# Designing a nanobody against an aryl-sulfate sulfotransferase

The target was an aryl-sulfate sulfotransferase from Alphaproteobacteria, possibly a single domain of it.

Target sequence: MTLRRHSLTLDGHRTSVAIEDEFWEEIRRIARERGCSVARLVAQVDEARTRDDPPPSLSSALRLFVLAEIKACAAR

Starting nanobody, numbered sequentially along the chain: EVQLVESGGGLVQTGDSLRLSCAASGSDGSILWAAWFRQAPGKQRELVARVFLPSLTYYADFAKVRFTISRDTAKQTVYLQMSSLRPEDTAVYYCAVIIDLELYWGQGTQVTVSS

All structures and binding outcomes here were computed, and none was tested by experiment.

## CDR3 and the edge of CDR2

The first step was L101H. In the starting nanobody, L101 of CDR3 rested against the target's L67 and made a backbone hydrogen bond to K71. Predicted affinity fell. The variant could not be placed reliably on the target, so its contacts were unknown, and the starting sequence remained the working design.

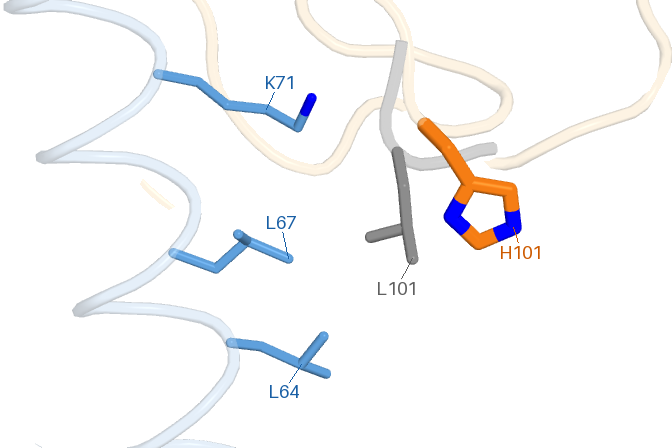
L101H near the target's L64, L67 and K71, with the old side chain in gray, the new one in orange and target residues in blue. Dashes in these pictures mark polar contacts in a single prediction; the text follows the consensus of the predictions, so the two can differ.

Step 2 combined L101V, at the same position beside L67 and K71, with S55F in CDR2, where serine had only grazed the target's A48 and R51. The pair was computed to be unfavorable and was dropped. No dependable binding mode emerged, and the effect of shortening one side chain could not be separated from that of enlarging the other.

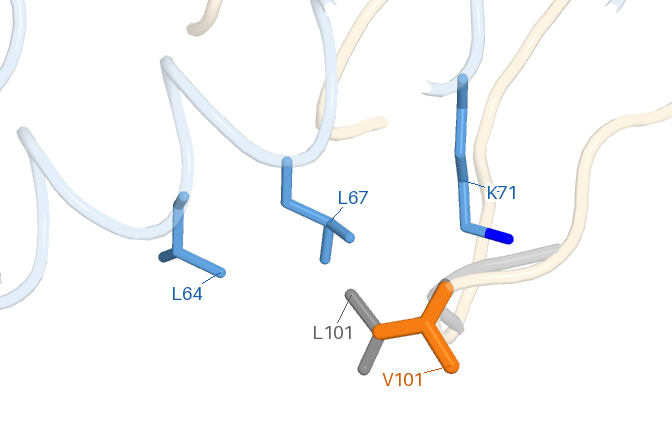
L101V with the target's L64, L67 and K71.

## CDR2 and neighboring CDR1

Y58 of CDR2 lay against the target's R34, and step 3 changed it to glutamine (Y58Q). Computed binding was essentially unchanged, so tyrosine stayed. Glutamine kept the packing and added a hydrogen bond to R34. An exposed hydrogen bond often gains little because it replaces bonds to water, which may have been the case here.

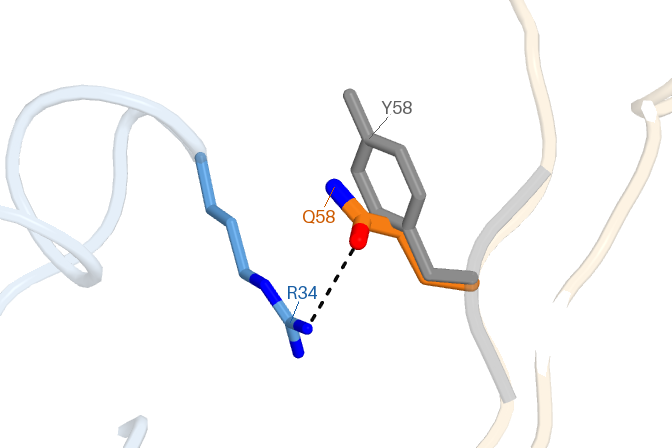
Y58Q beside the target's R34.

Step 4 made L32F in CDR1 and F52N in CDR2. L32 had touched the target's L64, while F52 had covered L64, F65 and A68. Together the mutations were expected to reduce affinity, and they were set aside. The complex became uncertain. Putting a small amide against a hydrophobic patch was a plausible cause, although neither mutation was tested alone.

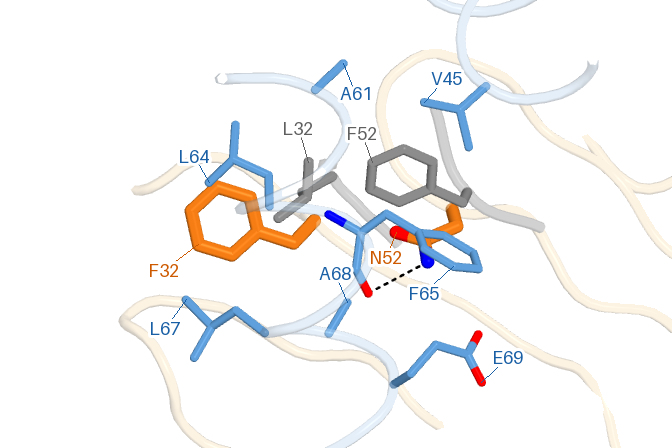
F52N and L32F among target residues including L64, F65, L67 and A68.

In step 5, F52Y added only a hydroxyl to the ring that met the target's L64, F65 and A68. Computed binding went down, and phenylalanine was retained. No trustworthy model showed where the hydroxyl went, but the result suggested that even modest polarity was costly on this patch.

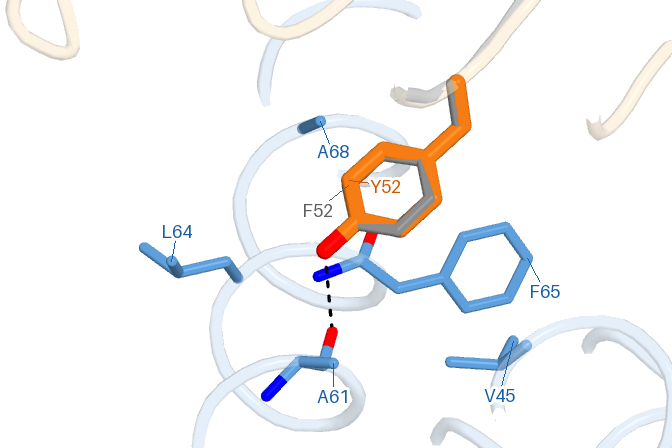
F52Y with the target's V45, A61, L64, F65 and A68.

Step 6, Y58H, placed a smaller ring where tyrosine had leaned on the target's R34. Predicted affinity rose, and this variant became the working design. Histidine still packed against R34. Elsewhere, the binder's F52 lost touch with A68, I98 with K71, and W105 with A75. The contacts therefore did not explain the gain.

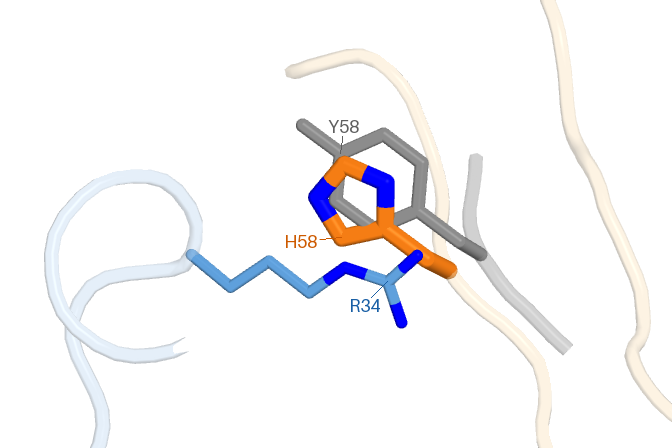
Y58H beside the target's R34.

The binder's L56, also in CDR2, sat against the target's Q44 and V45 until step 7 introduced L56Q. Predicted affinity fell sharply, so leucine stayed. The variant had no reliable placement. Glutamine is roughly as large as leucine but much more polar, so the site probably needed a hydrocarbon surface.

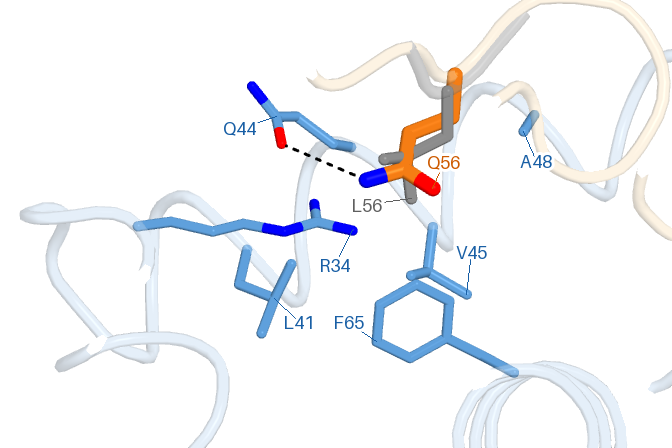
L56Q among target residues including Q44, V45, A48 and F65.

Step 8 applied F52I to the phenylalanine that now contacted the target's L64 and F65. The mutation was computed to be strongly unfavorable and was discarded. Its binding mode was unresolved. Because isoleucine is also nonpolar, hydrophobicity alone seemed insufficient, and the reach and flat face of the ring probably mattered.

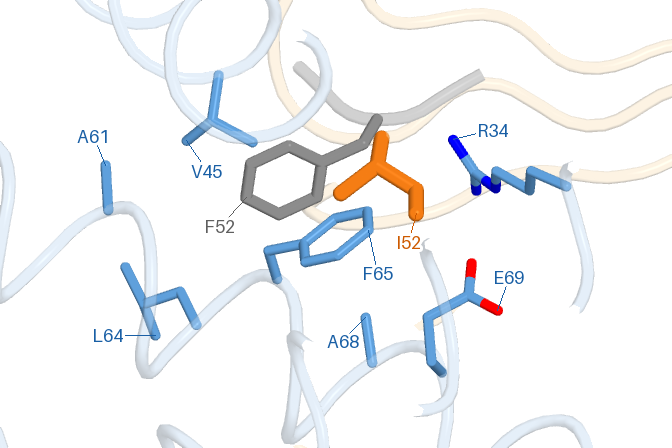
F52I among target residues including V45, L64, F65 and A68.

With F52S, step 9 put a small polar residue in place of the same ring on the target's L64 and F65. Computed binding went down steeply, leaving the working design as it was. Again there was no credible complex. Serine offered neither bulk nor a nonpolar face, and likely left the patch uncovered.

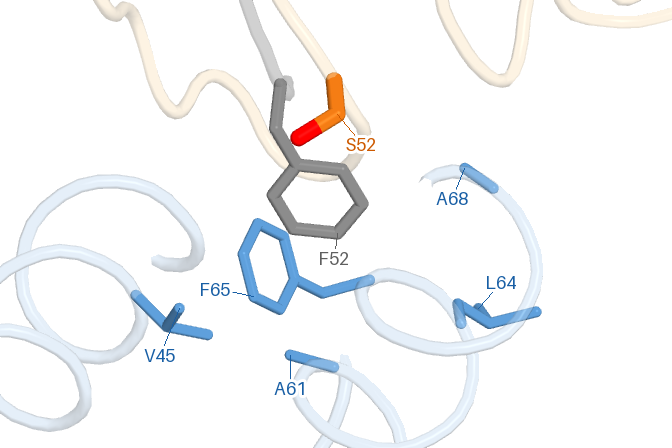
F52S with the target's V45, A61, L64, F65 and A68.

Step 10 enlarged the ring against the target's R34 through H58W. This was expected to reduce affinity, and histidine was kept. Tryptophan still packed on R34, while the binder's F52 regained A68, I98 regained K71, and P54 reached the target's D52. More contacts did not mean better predicted binding. Histidine outperformed both larger rings and the flexible glutamine, which hinted at a preference for a compact ring.

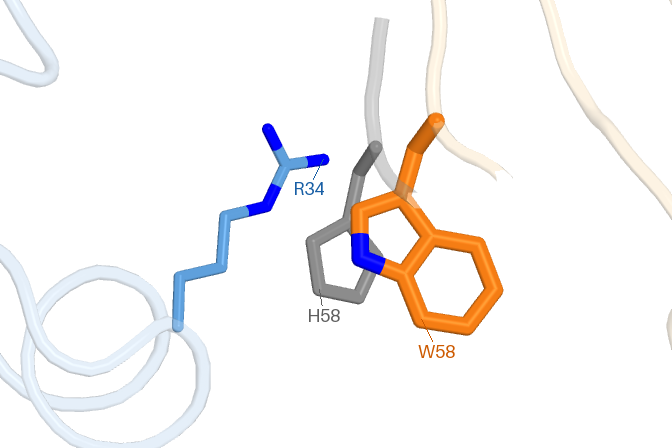
H58W beside the target's R34.

## CDR1 at the target's C-terminal helix

Step 11 paired W33F with H58Y. The binder's W33 had packed against the target's A68 and A72 and hydrogen-bonded to E69, while H58 had rested on R34. Predicted affinity fell substantially, and the pair was rejected. No reliable structure was obtained. Tyrosine at 58 had supported a defined complex in the starting design, so suspicion fell mainly on the loss of tryptophan's broad ring and its NH donor.

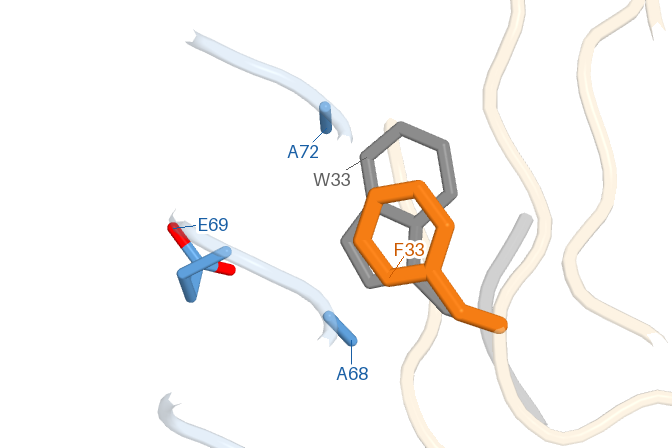
W33F with the target's A68, E69 and A72.

Step 12 made W33Y, again with H58Y, altering the same contacts with the target's A68, E69, A72 and R34. This combination was computed to be highly unfavorable and was not kept. Its placement was also uncertain. Tyrosine can donate a hydrogen bond, but apparently could not reproduce the geometry of tryptophan, although the return to Y58 probably contributed to the loss.

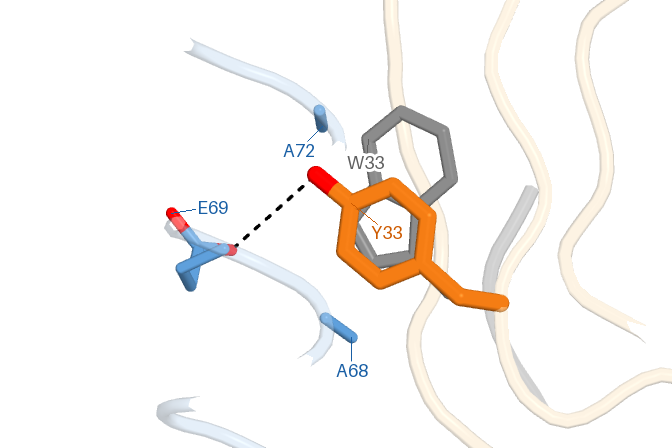
W33Y with the target's A68, E69 and A72.

## Polar positions in CDR2 and CDR3

Step 13 introduced P54R in CDR2 and D100K in CDR3. P54 had packed against the target's R51, whereas D100 had no consistent contact. Computed binding went up, and both mutations entered the working design. R54 formed a salt bridge with the target's D52, and K100 made no lasting contact. The bridge was a possible explanation, but removing proline or shifting the overall charge could also have helped.

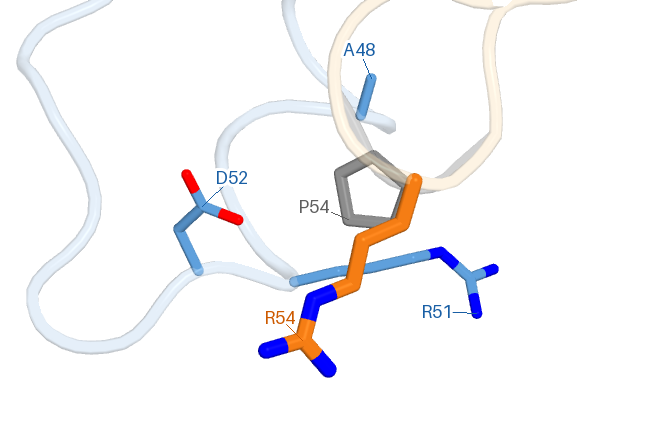
P54R with the target's A48, R51 and D52.

Step 14 combined S55T and L101D. The binder's S55 had brushed the target's A48 and R51, and L101 had packed on L67 while making its backbone hydrogen bond to K71. The pair was expected to enhance affinity and was carried forward. T55 hydrogen-bonded to E47 and packed against R51, as suits a side chain with both a hydroxyl and a methyl group. D101 gave up L67 but kept the backbone bond. The new threonine contacts may have supplied the gain, though neither mutation was isolated.

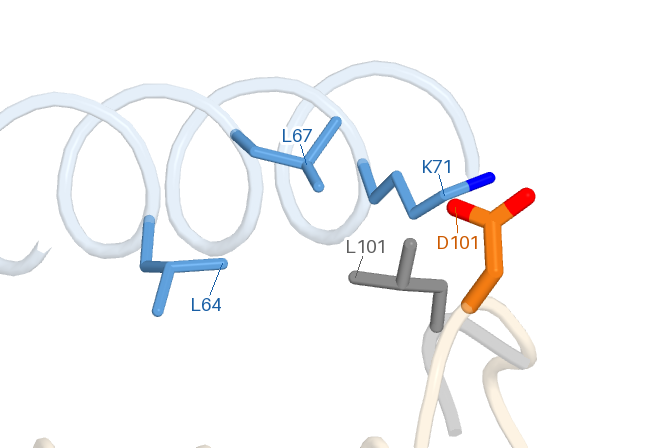
L101D with the target's L64, L67 and K71.

In step 15, A34T changed a CDR1 residue with no regular target contact, and D101H changed the residue making the backbone hydrogen bond to the target's K71. Predicted affinity held about level, and neither was adopted. T34 made no consistent contact, and H101 preserved the bond. The binder's L56, I98 and W105 picked up F65, K71 and A75, respectively, while W33 lost its hydrogen bond to E69, so these shifts may have canceled. Histidine at 101 was tolerated here, unlike in step 1, suggesting that its effect depended on the surrounding sequence.

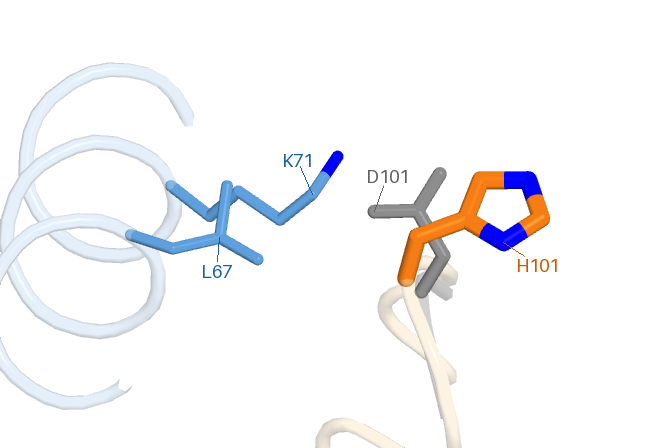
D101H with the target's L67 and K71.

## Residues around the target's L64

Step 16 made F52Y and R54Y. The binder's F52 had lain on the target's L64 and F65, while R54 by now only skimmed R51 and D52. Computed binding went down, and the working design was unchanged. Y52 kept the packing and hydrogen-bonded to the backbone of A61 and F65, and Y54 rested on R51. The new bonds may not have repaid the cost of burying a hydroxyl, in keeping with step 5, but losing the arginine could also have mattered.

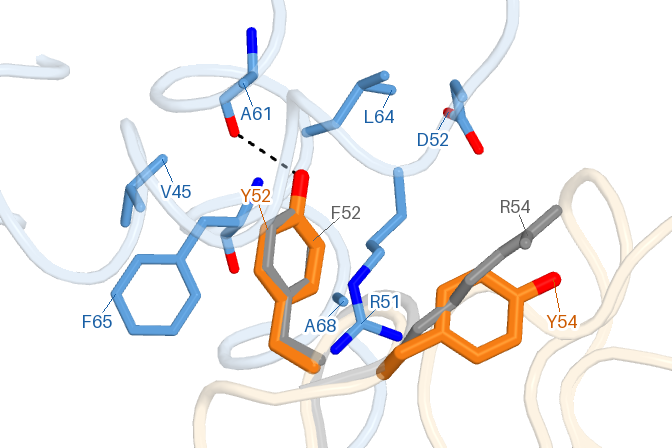
F52Y and R54Y among target residues including R51, D52, A61, L64 and F65.

Step 17 was L32Y, at the CDR1 leucine touching the target's L64. It was computed to be roughly neutral, so leucine remained. Tyrosine packed on the same residue and found no new partner. The position evidently had room for a ring, which made F52N the likelier source of the loss in step 4.

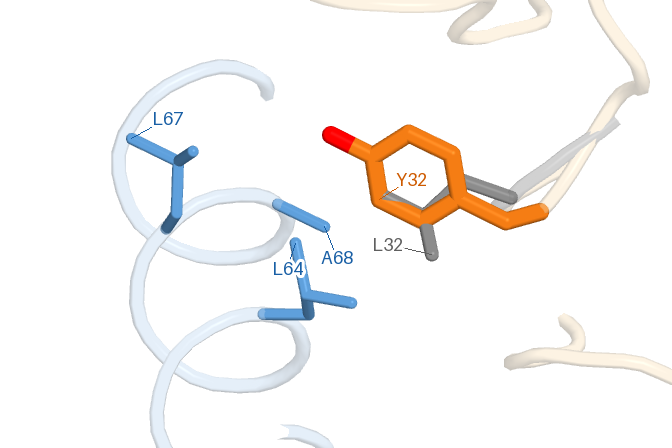
L32Y with the target's L64, L67 and A68.

Step 18 joined L32Y to D101H, changing the binder residues that packed on the target's L64 and made the backbone hydrogen bond to K71. Predicted affinity scarcely moved, and the pair was not retained. Both interactions survived, while the binder's F52 gained A61 and W105 gained A75. Compared with step 17, this indicated that aspartate and histidine were about equivalent at 101, as might be expected for a contact made through the backbone.

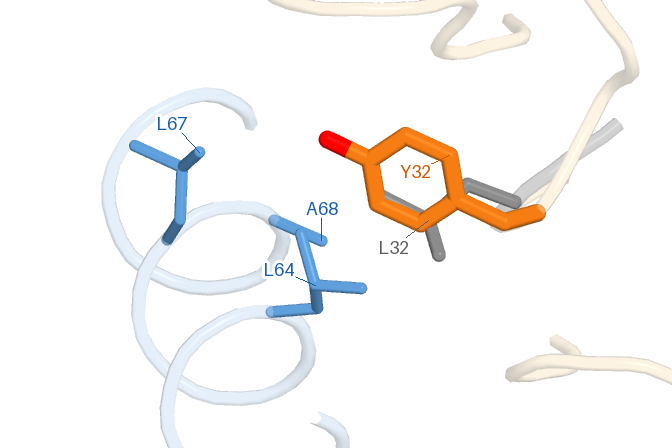
L32Y shown against the target's L64, L67 and A68.

## What the target favors

The best design was the one reached in step 14, carrying P54R, S55T, Y58H, D100K and L101D. Its predicted binding was far better than that of the starting nanobody, and its interface was modeled with confidence.

Final sequence: EVQLVESGGGLVQTGDSLRLSCAASGSDGSILWAAWFRQAPGKQRELVARVFLRTLTHYADFAKVRFTISRDTAKQTVYLQMSSLRPEDTAVYYCAVIIKDELYWGQGTQVTVSS

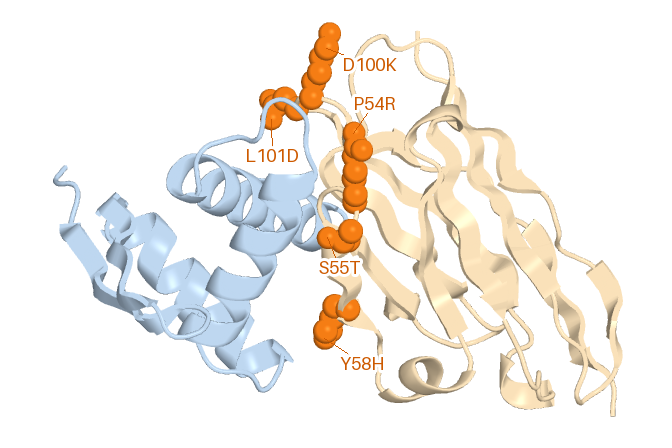
The whole final complex, with the target in pale blue, the binder in pale orange and side chains that differ from the start as orange spheres.

The predictions favored a hydrophobic center against the target's helices. The binder's F52 supplied a nonpolar aromatic ring for L64 and F65, L56 an aliphatic side chain for Q44 and V45, and W33 a broad ring for A68 and A72 with a hydrogen bond to E69. Every variant that altered one of these positions had lower predicted affinity.

Around that center, the predictions favored histidine at binder position 58 against the target's R34. Threonine at 55, meeting E47 and R51, came as part of a favorable pair, as did arginine at 54, although its salt bridge to D52 did not persist. Position 32 accepted leucine or tyrosine, and in the later designs position 101 accepted aspartate or histidine while keeping its backbone bond to K71. The binder's R50 paired with E69, L53 packed on A48 and R49, I98 on A68, and framework F37 on R76, but none of these was varied.

The changes to avoid, according to the predictions, were polar or nonaromatic replacements at binder position 52, a polar residue at 56, larger rings at 58 and, most likely, smaller rings at 33. Extra contacts or hydrogen bonds were not in themselves a sign of better computed binding.